# Reading an antibody interface with a DUF2620 domain-containing protein

The target, a DUF2620 domain-containing protein: MTKILTGGVGKAEVTEAIGKLGIDSLDVVASSDMDAAMKLRAGQADYYLGTCHTGAGASLGVLVGLMGSAACHTFGRSVPTEEKITELLADGKKVFGFSMDQIDVIAPLMARAIAARG

The starting antibody Fv: VH: EVQLLESGGGLVQPGGSLRLSCAASGFTVSYYRMSWVRQAPGKGLEWVSSIGVVPGLTYYADSVKGRFTISRDNSKNTLYLQMNSLRAEDTAVYYCARVNYELDGGGNAMDVWGQGTTVTVSS VL: QAVLTQPASLSASPGASASLTCTLRSGFNVDYYDIYWYQQKPGSPPQYLLRYDSDSDKQQGSGVPSRFSGSKDASANAGILLISGLQSEDEADYYCMIKHFFRAVFGGGTKLTVL

Predicted starting complex, target first:
């Protein structure tokens, strides 16, 4: 069971979008930035998906500070290909940020790519 | 060369059903978010429904939720809108639109529109 | 209360400029949204014109003349479409749109008359 934490302004919407996929290997829970960072560091969660109004979200600041920038990636306004997401996951990225107006695209792509790993 | 062509509109009684089709050419429909937008006579544009790139992800305006179903047949490169329990207020020109996110900044622009197909719900 | 409010009509002379507003309802902040603009001529489908977030983050639609431009007025909580050097073919309906989470939300449209 892969545990995904959601954060930022659209955390409820990301949780809902991924839940609609019905992927049994994923457990998706809304969280706060500090709680998410602590759980990721303790190995109690695997990934964090943060959202902001536009571009890279402020929700990643706490996670960058506690997880290090090497574990974090922001898509900003860009919509990645599934291949790009797979590359980022293989590179050890755990924390991802994107705009609330791209939740309908990025959240399900992230969920599918994460599920394919495990 | 990129085109969308709607079909399947017509006259239907309240409570009836219609299925709209939107045939895409010049691009692969499964690589894009797609939307239906309608325009009642003399009125503005109203978003109706969207389908995402990932299968099974669909979204609806509150006014059509539970009555309309958006779907896609990738083998035919075609988008559909199944409309059930039609009401007089569903009378409109229905457009399909491609949501482009390959432009700078990954926008939500509806950059390609079909010519529209007219649905009239009248007793 | 509509999320996006546009004046129903606007008139301007050929060669002049027209400034079309798209005002967001209280509770929405124009600084948090891309503003998308569409043109629709009678009997035709809408056409994408442009997106505006900031001067450094904007996009012109394919084939759209540079005399069409976007801006924002934060004090009015509004997006703005500016059309300079008005031509008779600019007479059309103009719609703004935002994306709010999963929903595309259109304004009511402005009928621009060039007289």
């Amino acid at each position: 069971m892969t545990k995904i934490l959601t954060g930022g302004v659209g955390k409820a919407e990301v949780t809902e979008a991924i839940g609609k996929l019905g992927i049994d290997s994923l457990d998706v829970v809304a969280s706060s930035d500090m709680d998410a960072a602590m759980k990721l560091r303790a190995g109690q969660a695997d990934y964090y998906l943060g959202t902001c109004h536009t571009g890279a979200g402020a929700s990643l600041g706490v996670l960058v500070g506690l997880m290090g920038s090497a574990a974090c990636h922001t898509f900003g306004r860009s919509v990645p290909t599934e291949e790009k997401i797979t590359e980022l996951l293989a590179d050890g990225k755990k924390v991802f940020g994107f705009s609330m107006d791209q939740i309908d695209v990025i959240a399900p792509l992230m969920a599918r790519a994460i599920a394919a790993r495990g | 060369e990129v085109q969308l062509l709607e079909s399947g509109g017509g006259l239907v009684q309240p409570g009836g059903s219609l299925r709209l089709s939107c045939a895409a050419s010049g691009f692969t429909v499964s690589y894009y978010r797609m939307s239906w937008v309608r325009q009642a006579p003399g009125k503005g544009l109203e978003w109706v429904s969207s389908i995402g790139v990932v299968p099974g992800l669909t979204y609806y305006a509150d006014s059509v939720k539970g009555r309309f179903t958006i779907s896609r047949d990738n083998s035919k490169n075609t988008l559909y809108l199944q409309m059930n329990s039609l009401r007089a207020e569903d009378t409109a020109v229905y457009y399909c639109a491609r949501v482009n996110y390959e432009l700078d900044g990954g926008g939500n622009a509806m950059d390609v529109w079909g010519q529209g197909t007219t649905v009239t719900v009248s007793s | 209360q509509a999320v996006l409010t546009q004046p129903a009509s606007l008139s301007a002379s050929p060669g002049a400029s027209a400034s079309l507003t798209c005002t967001l309802r209280s509770g929405f902040n124009v600084d948090y949204y891309d503003i998308y603009w569409y043109q629709q001529k009678p009997g035709s489908p809408p056409q994408y014109l442009l997106r505006y977030d900031s001067d450094s983050d904007k996009q012109q639609g394919s084939g759209v003349p540079s005399r069409f431009s976007g801006s924002k007025d934060a004090s009015a909580n509004a997006g703005i479409l500016l059309i300079s050097g008005l031509q008779s073919e600019d007479e059309a309906d103009y719609y703004c749109m935002i994306k709010h989470f999963f929903r595309a939300v259109f304004g009511g449209g402005t009928k621009l008359t060039v007289l």

Antibody residues carry H: for the heavy chain or L: for the light, and target residues have no prefix. Numbering is sequential along each chain. Every structure and binding outcome here is computed, and none has been measured.

The site combines helices and loops. The helices offer a nonpolar patch around A17, L21 and P108, along with acidic E13 and D104. The loops present basic R77 and the run of M100, D101 and Q102. Each variant is compared with the baseline, meaning the best design so far.

## H:T58N and H:N108F

Does binding get worse or better with H:T58N and H:N108F? Far worse, the prediction says, with no reliable placement on the target, so we keep neither.

In the baseline, H:T58 only grazes K20, while H:N108 hydrogen-bonds to D101. Phenylalanine cannot make that bond, which is a plausible cause, although the paired mutations prevent us from assigning blame.

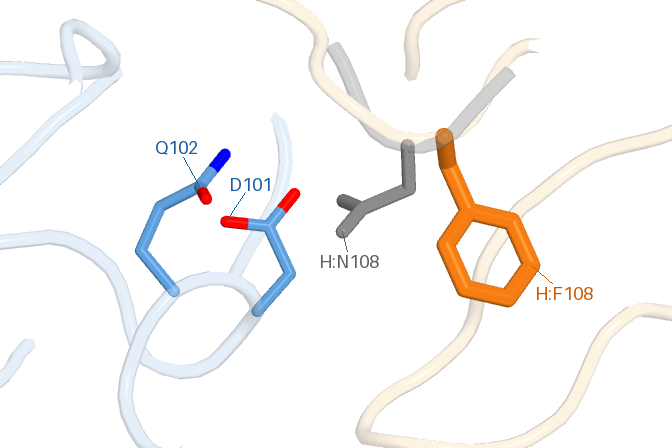
H:N108F near D101 and Q102, with the old side chain gray, the new one orange and target residues blue. Dashes in these pictures mark polar contacts in a single prediction; the text counts only contacts that most of the models share.

## L:D53Y and L:D57S

Do L:D53Y and L:D57S undermine what the baseline does well? No, they are predicted to build on it, and this variant becomes the baseline.

Both CDR-L2 aspartates form salt bridges with R77. In their place, tyrosine packs against the arginine and serine hydrogen-bonds to it. Since L:D34 already supplies a countercharge, R77 may have little need of additional acids.

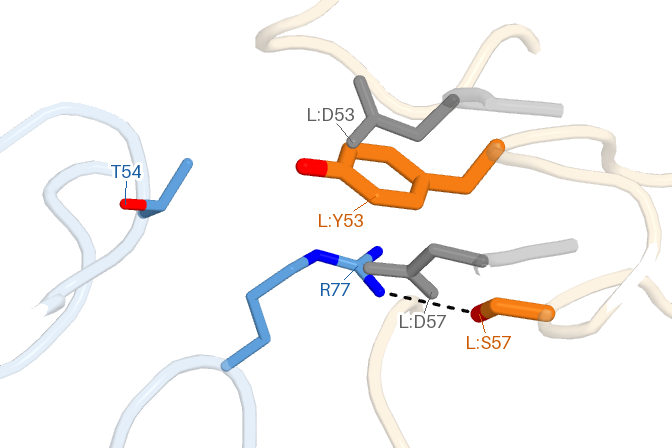
L:D53Y and L:D57S with T54 and R77.

## L:F101L

Does L:F101L leave the target more firmly bound? No, less firmly in the model, so the baseline stands.

This CDR-L3 phenylalanine covers V9, G10, E13 and M100, whereas leucine reaches only the last two. Neighboring L:F102 gains contact with I103 and D104, apparently without compensating in this setting.

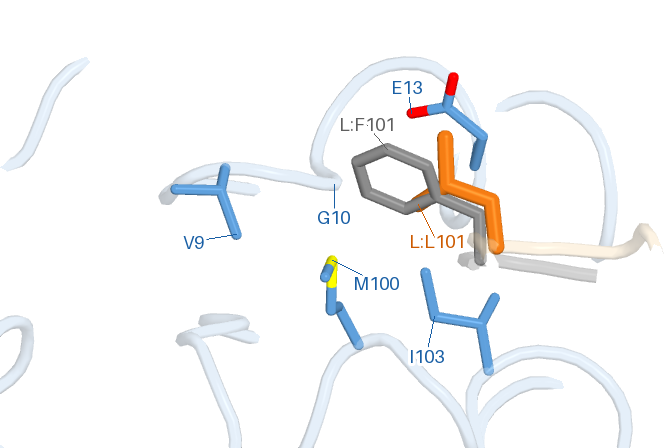
L:F101L among V9, G10, E13, M100 and I103.

## H:G105E and L:D34S

Would adopting H:G105E and L:D34S improve our binder? No, it is a predicted setback, and we keep neither.

Position H:105 merely brushes R77 with either residue. L:D34S removes an acid from beside D101, but trades a salt bridge with R77 for a hydrogen bond, and L:S57 loses its own bond to R77. These losses may outweigh the new CDR-H3 backbone bonds to R77 and S78, though neither mutation is tested alone.

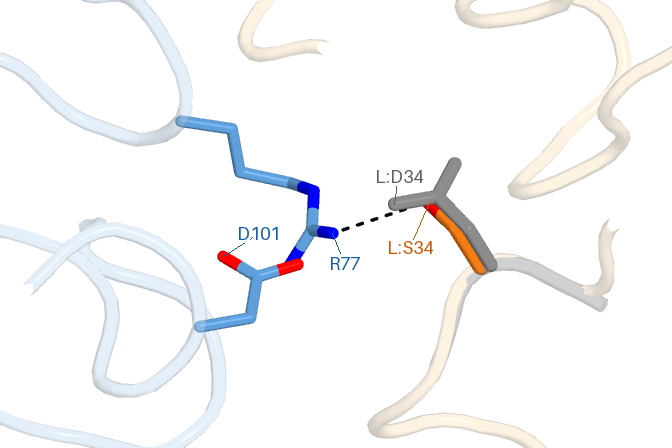
L:D34S with R77 and D101.

## H:G106D

Is H:G106D bad news for binding? Yes, predicted binding suffers badly, and glycine stays.

The backbone of this CDR-H3 glycine hydrogen-bonds to Q102, while the variant has no dependable bound structure. The loop may need glycine's flexibility or small size, or an added acid may be unwelcome near D101.

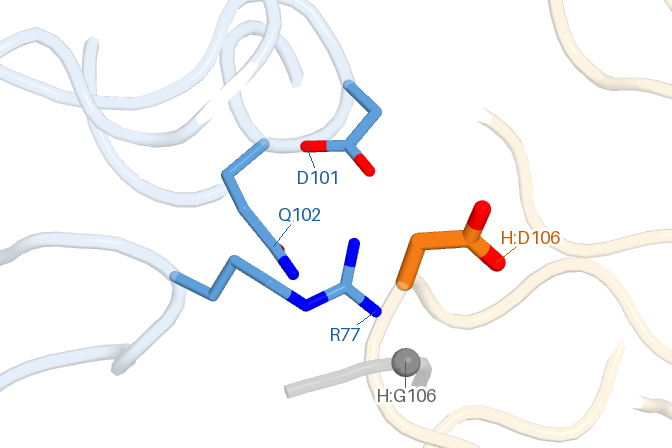
H:G106D near R77, D101 and Q102.

## L:K99Y

Suppose we introduce L:K99Y. Is binding predicted to drop? Yes, steeply, so we retain lysine.

L:K99 rests against D101, hydrogen-bonds to its backbone and forms a salt bridge with D104. Tyrosine lacks the positive charge that suits this acidic pair, which probably helps explain why no convincing complex emerges.

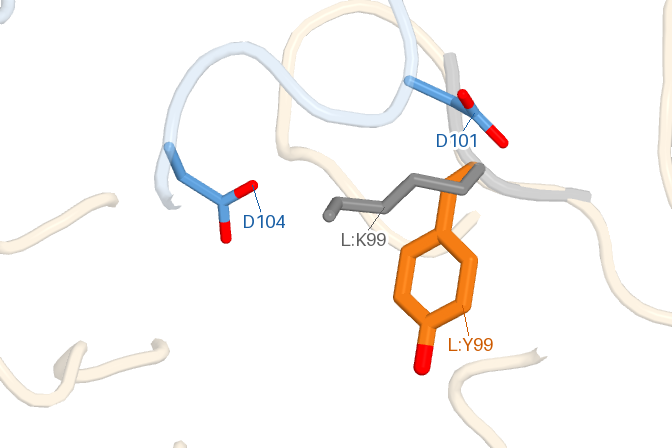
L:K99Y laid onto the earlier design's pose, with D101 and D104.

## L:F102I

Does binding get worse or better with L:F102I? Better, by the computed ranking, and we carry it forward.

In the baseline, the phenylalanine lies against E13. Isoleucine packs against I103 and D104 instead. A compact, branched side chain may fit this part of the helix more comfortably than a ring.

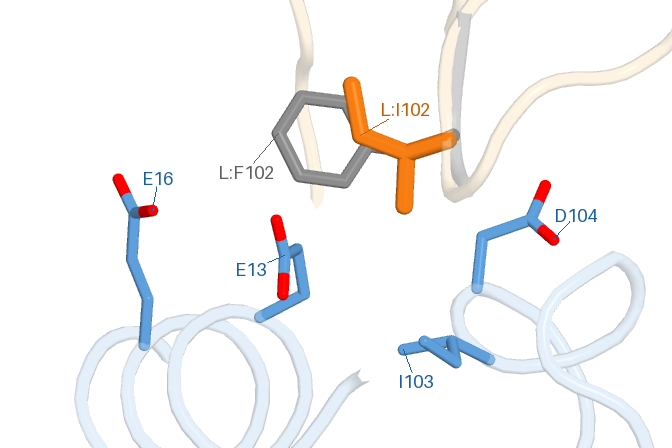
L:F102I with E13, E16, I103 and D104.

## L:Y32H

Does L:Y32H undermine the baseline? No, it is predicted to keep pace, and tyrosine remains.

Both side chains pack from CDR-L1 against the target's H53. Either flat ring seems adequate for that contact.

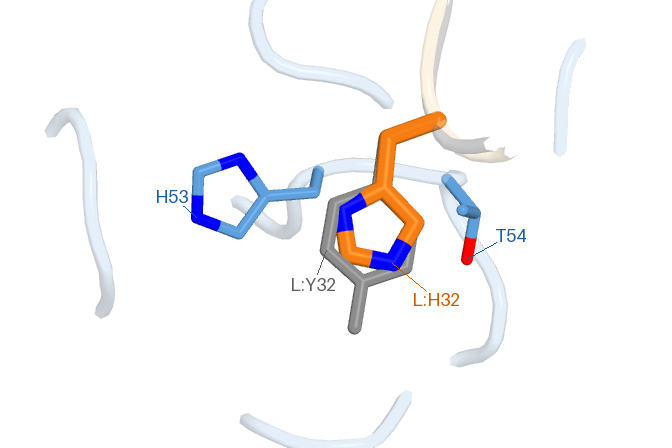
L:Y32H beside target residues H53 and T54.

## H:N108S and L:F101W

Is the target held more firmly with H:N108S and L:F101W? No, we expect a far weaker hold, and both are set aside.

H:N108 bonds to the side chain and backbone of D101, and L:F101 contacts V9, G10, E13 and M100. Serine may be too short and tryptophan too bulky, but the variant yields no trustworthy structure, and their effects cannot be separated.

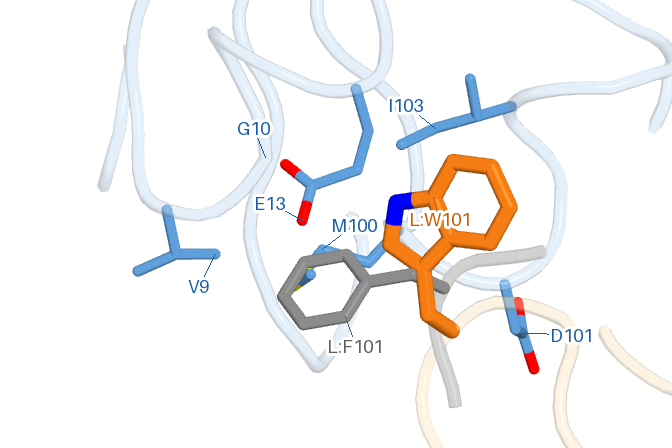
L:F101W among V9, G10, E13, M100, D101 and I103.

## H:Y59R

Would switching to H:Y59R be an improvement? No, it is a large computed setback, leaving the baseline unchanged.

This CDR-H2 tyrosine packs against D104. Arginine keeps that contact and adds salt bridges to E16 and D104, but sits near positive K20. Meanwhile, H:R33 loses its bridge to D104, H:L57 loses L21, and L:K99 loses its bond to the D101 backbone. The new bridges seem to cost more than they provide.

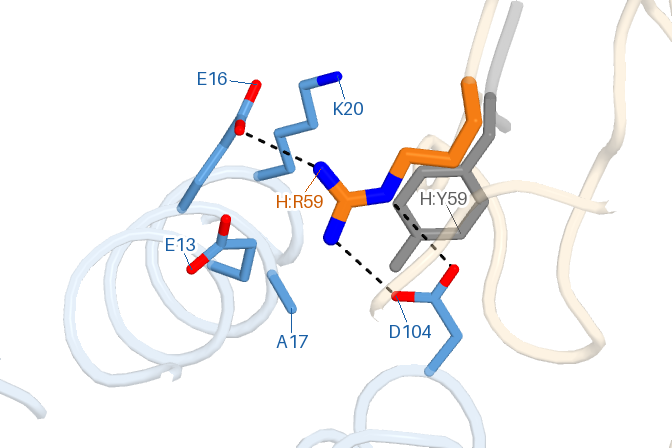
H:Y59R with E13, E16, A17, K20 and D104.

## H:V54Q and H:L57E

Are H:V54Q and H:L57E bad news? Yes, modelled binding suffers greatly, and neither is kept.

H:V54 contacts P108 and R112, while H:L57 covers A17, L21 and P108. With both replaced, the antibody cannot be placed with confidence. Polar side chains give up water when buried, and this largely nonpolar patch probably offers little in return.

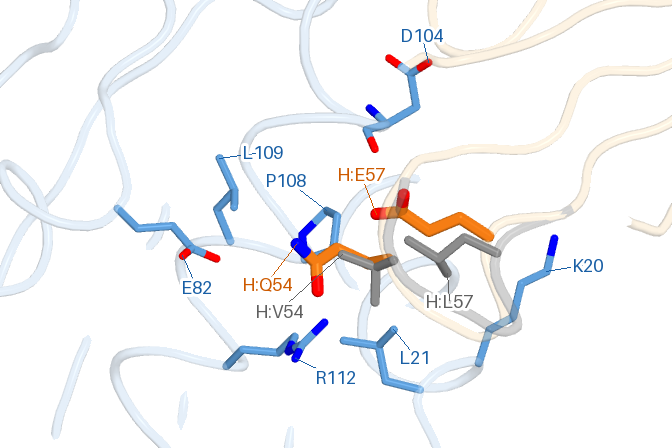
H:V54Q and H:L57E laid onto the earlier design's pose, near K20, L21, P108, L109 and R112.

## L:F101L alongside L:I102

Suppose we introduce L:F101L into the present baseline. Is binding predicted to drop? No, it is predicted to rise, and this variant becomes the baseline.

Leucine again keeps E13 and M100 while giving up V9 and G10, but now L:H100 also gains packing against M100. The only sequence difference from the earlier attempt is L:F102I, so these neighbors appear to fit as a unit. A mutation's value can depend on what sits beside it.

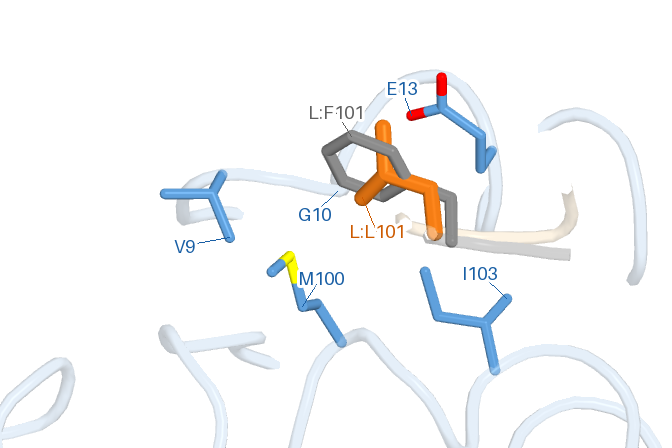
L:F101L with V9, G10, E13, M100 and I103.

## H:Y59R alongside L:L101

In this setting, does the hold on the target weaken or strengthen with H:Y59R? It weakens greatly, according to the prediction, so tyrosine stays.

Arginine again adds a salt bridge to the packing against D104. However, the antibody shifts, H:L57 leaves K20, and H:N108 loses its bonds to D101. Both attempts suggest that arginine here unsettles the surrounding interface.

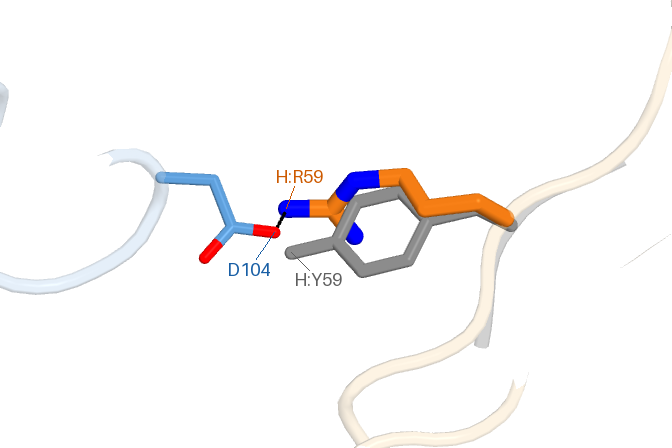
H:Y59R beside D104, with the old binder laid onto the new pose.

## L:Y53D

Does L:Y53D undermine what the baseline does well? Yes, predicted binding weakens, and we keep tyrosine.

Aspartate restores a salt bridge with R77 but gives up the ring's packing and its hydrogen bond to the T54 backbone. H:G105 also loses its backbone bond with R77 and L:H100 leaves M100, although H:G107 gains a bond to Q102. This single mutation isolates a preference for tyrosine over aspartate when L:S57 is present.

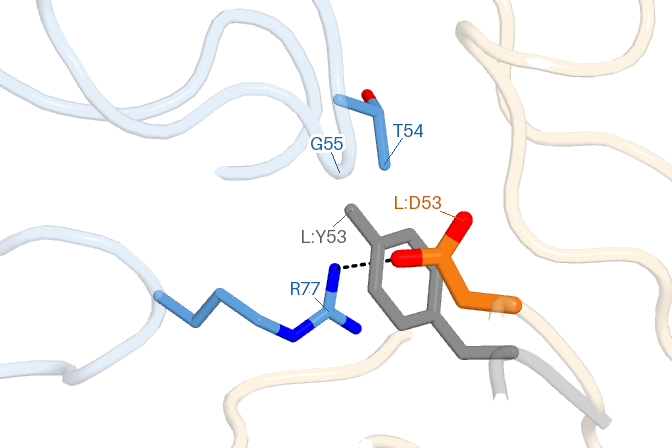
L:Y53D with T54, G55 and R77.

## H:D104E

Does H:D104E leave the target more firmly bound? No, about as firmly in the model, so the baseline stands.

The antibody's aspartate hydrogen-bonds to S78, whereas the longer glutamate hardly meets it. That bond seems to contribute little.

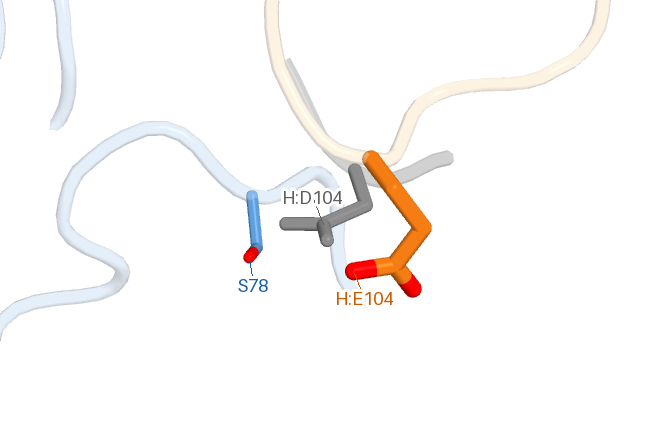
H:D104E beside S78.

## H:Y59T and L:Y53F

Would H:Y59T with L:Y53F improve our binder? No, the prediction is a large setback, and neither is adopted.

Threonine removes the ring that lies against D104, and phenylalanine lacks the hydroxyl for bonding to the T54 backbone, though it might still cover R77. Either loss could matter, and there is no reliable complex to inspect.

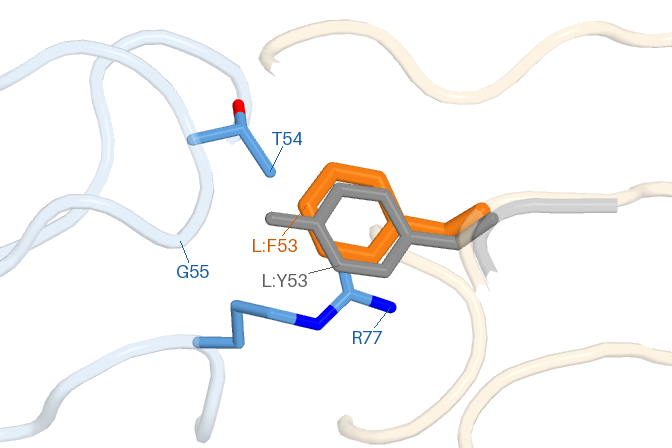
L:Y53F laid onto the earlier design's pose, with T54, G55 and R77.

## What does this target want?

The best design overall carries L:D53Y, L:D57S, L:F101L and L:F102I: VH: EVQLLESGGGLVQPGGSLRLSCAASGFTVSYYRMSWVRQAPGKGLEWVSSIGVVPGLTYYADSVKGRFTISRDNSKNTLYLQMNSLRAEDTAVYYCARVNYELDGGGNAMDVWGQGTTVTVSS VL: QAVLTQPASLSASPGASASLTCTLRSGFNVDYYDIYWYQQKPGSPPQYLLRYYSDSSKQQGSGVPSRFSGSKDASANAGILLISGLQSEDEADYYCMIKHLIRAVFGGGTKLTVL

Its predicted binding is far better than that of the start, and its interface is modelled with confidence.

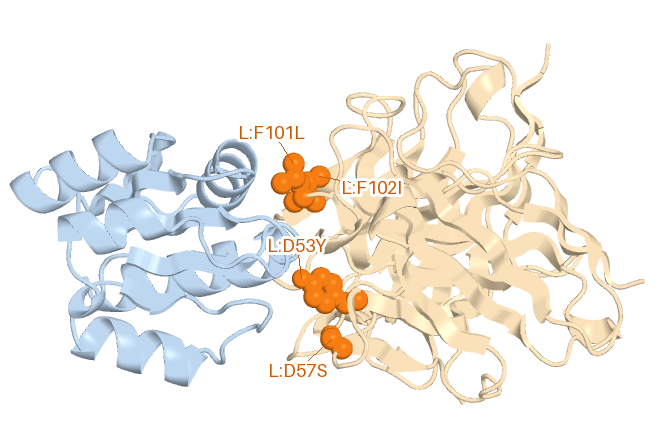
The whole final complex, with the target pale blue, the binder pale orange and side chains that differ from the start as orange spheres.

Around acidic D101 and D104, the predictions favor keeping positive L:K99 and H:R33, hydrogen-bonding H:N108 and aromatic H:Y59. Around R77, they favor a mixture: an acid at L:34, tyrosine at L:53 and a small polar residue at L:57.

The helical patch near P108 appears to suit nonpolar H:V54 and H:L57. Near M100 and I103, leucine at L:101 is favored when isoleucine occupies L:102. Conservative changes are tolerated at L:32 and H:104.

The predictions argue against arginine at H:59, aspartate in place of H:G106, tyrosine at L:99 and paired polar replacements over the nonpolar patch. Above all, they favor preserving the network of contacts over adding a salt bridge that disturbs it.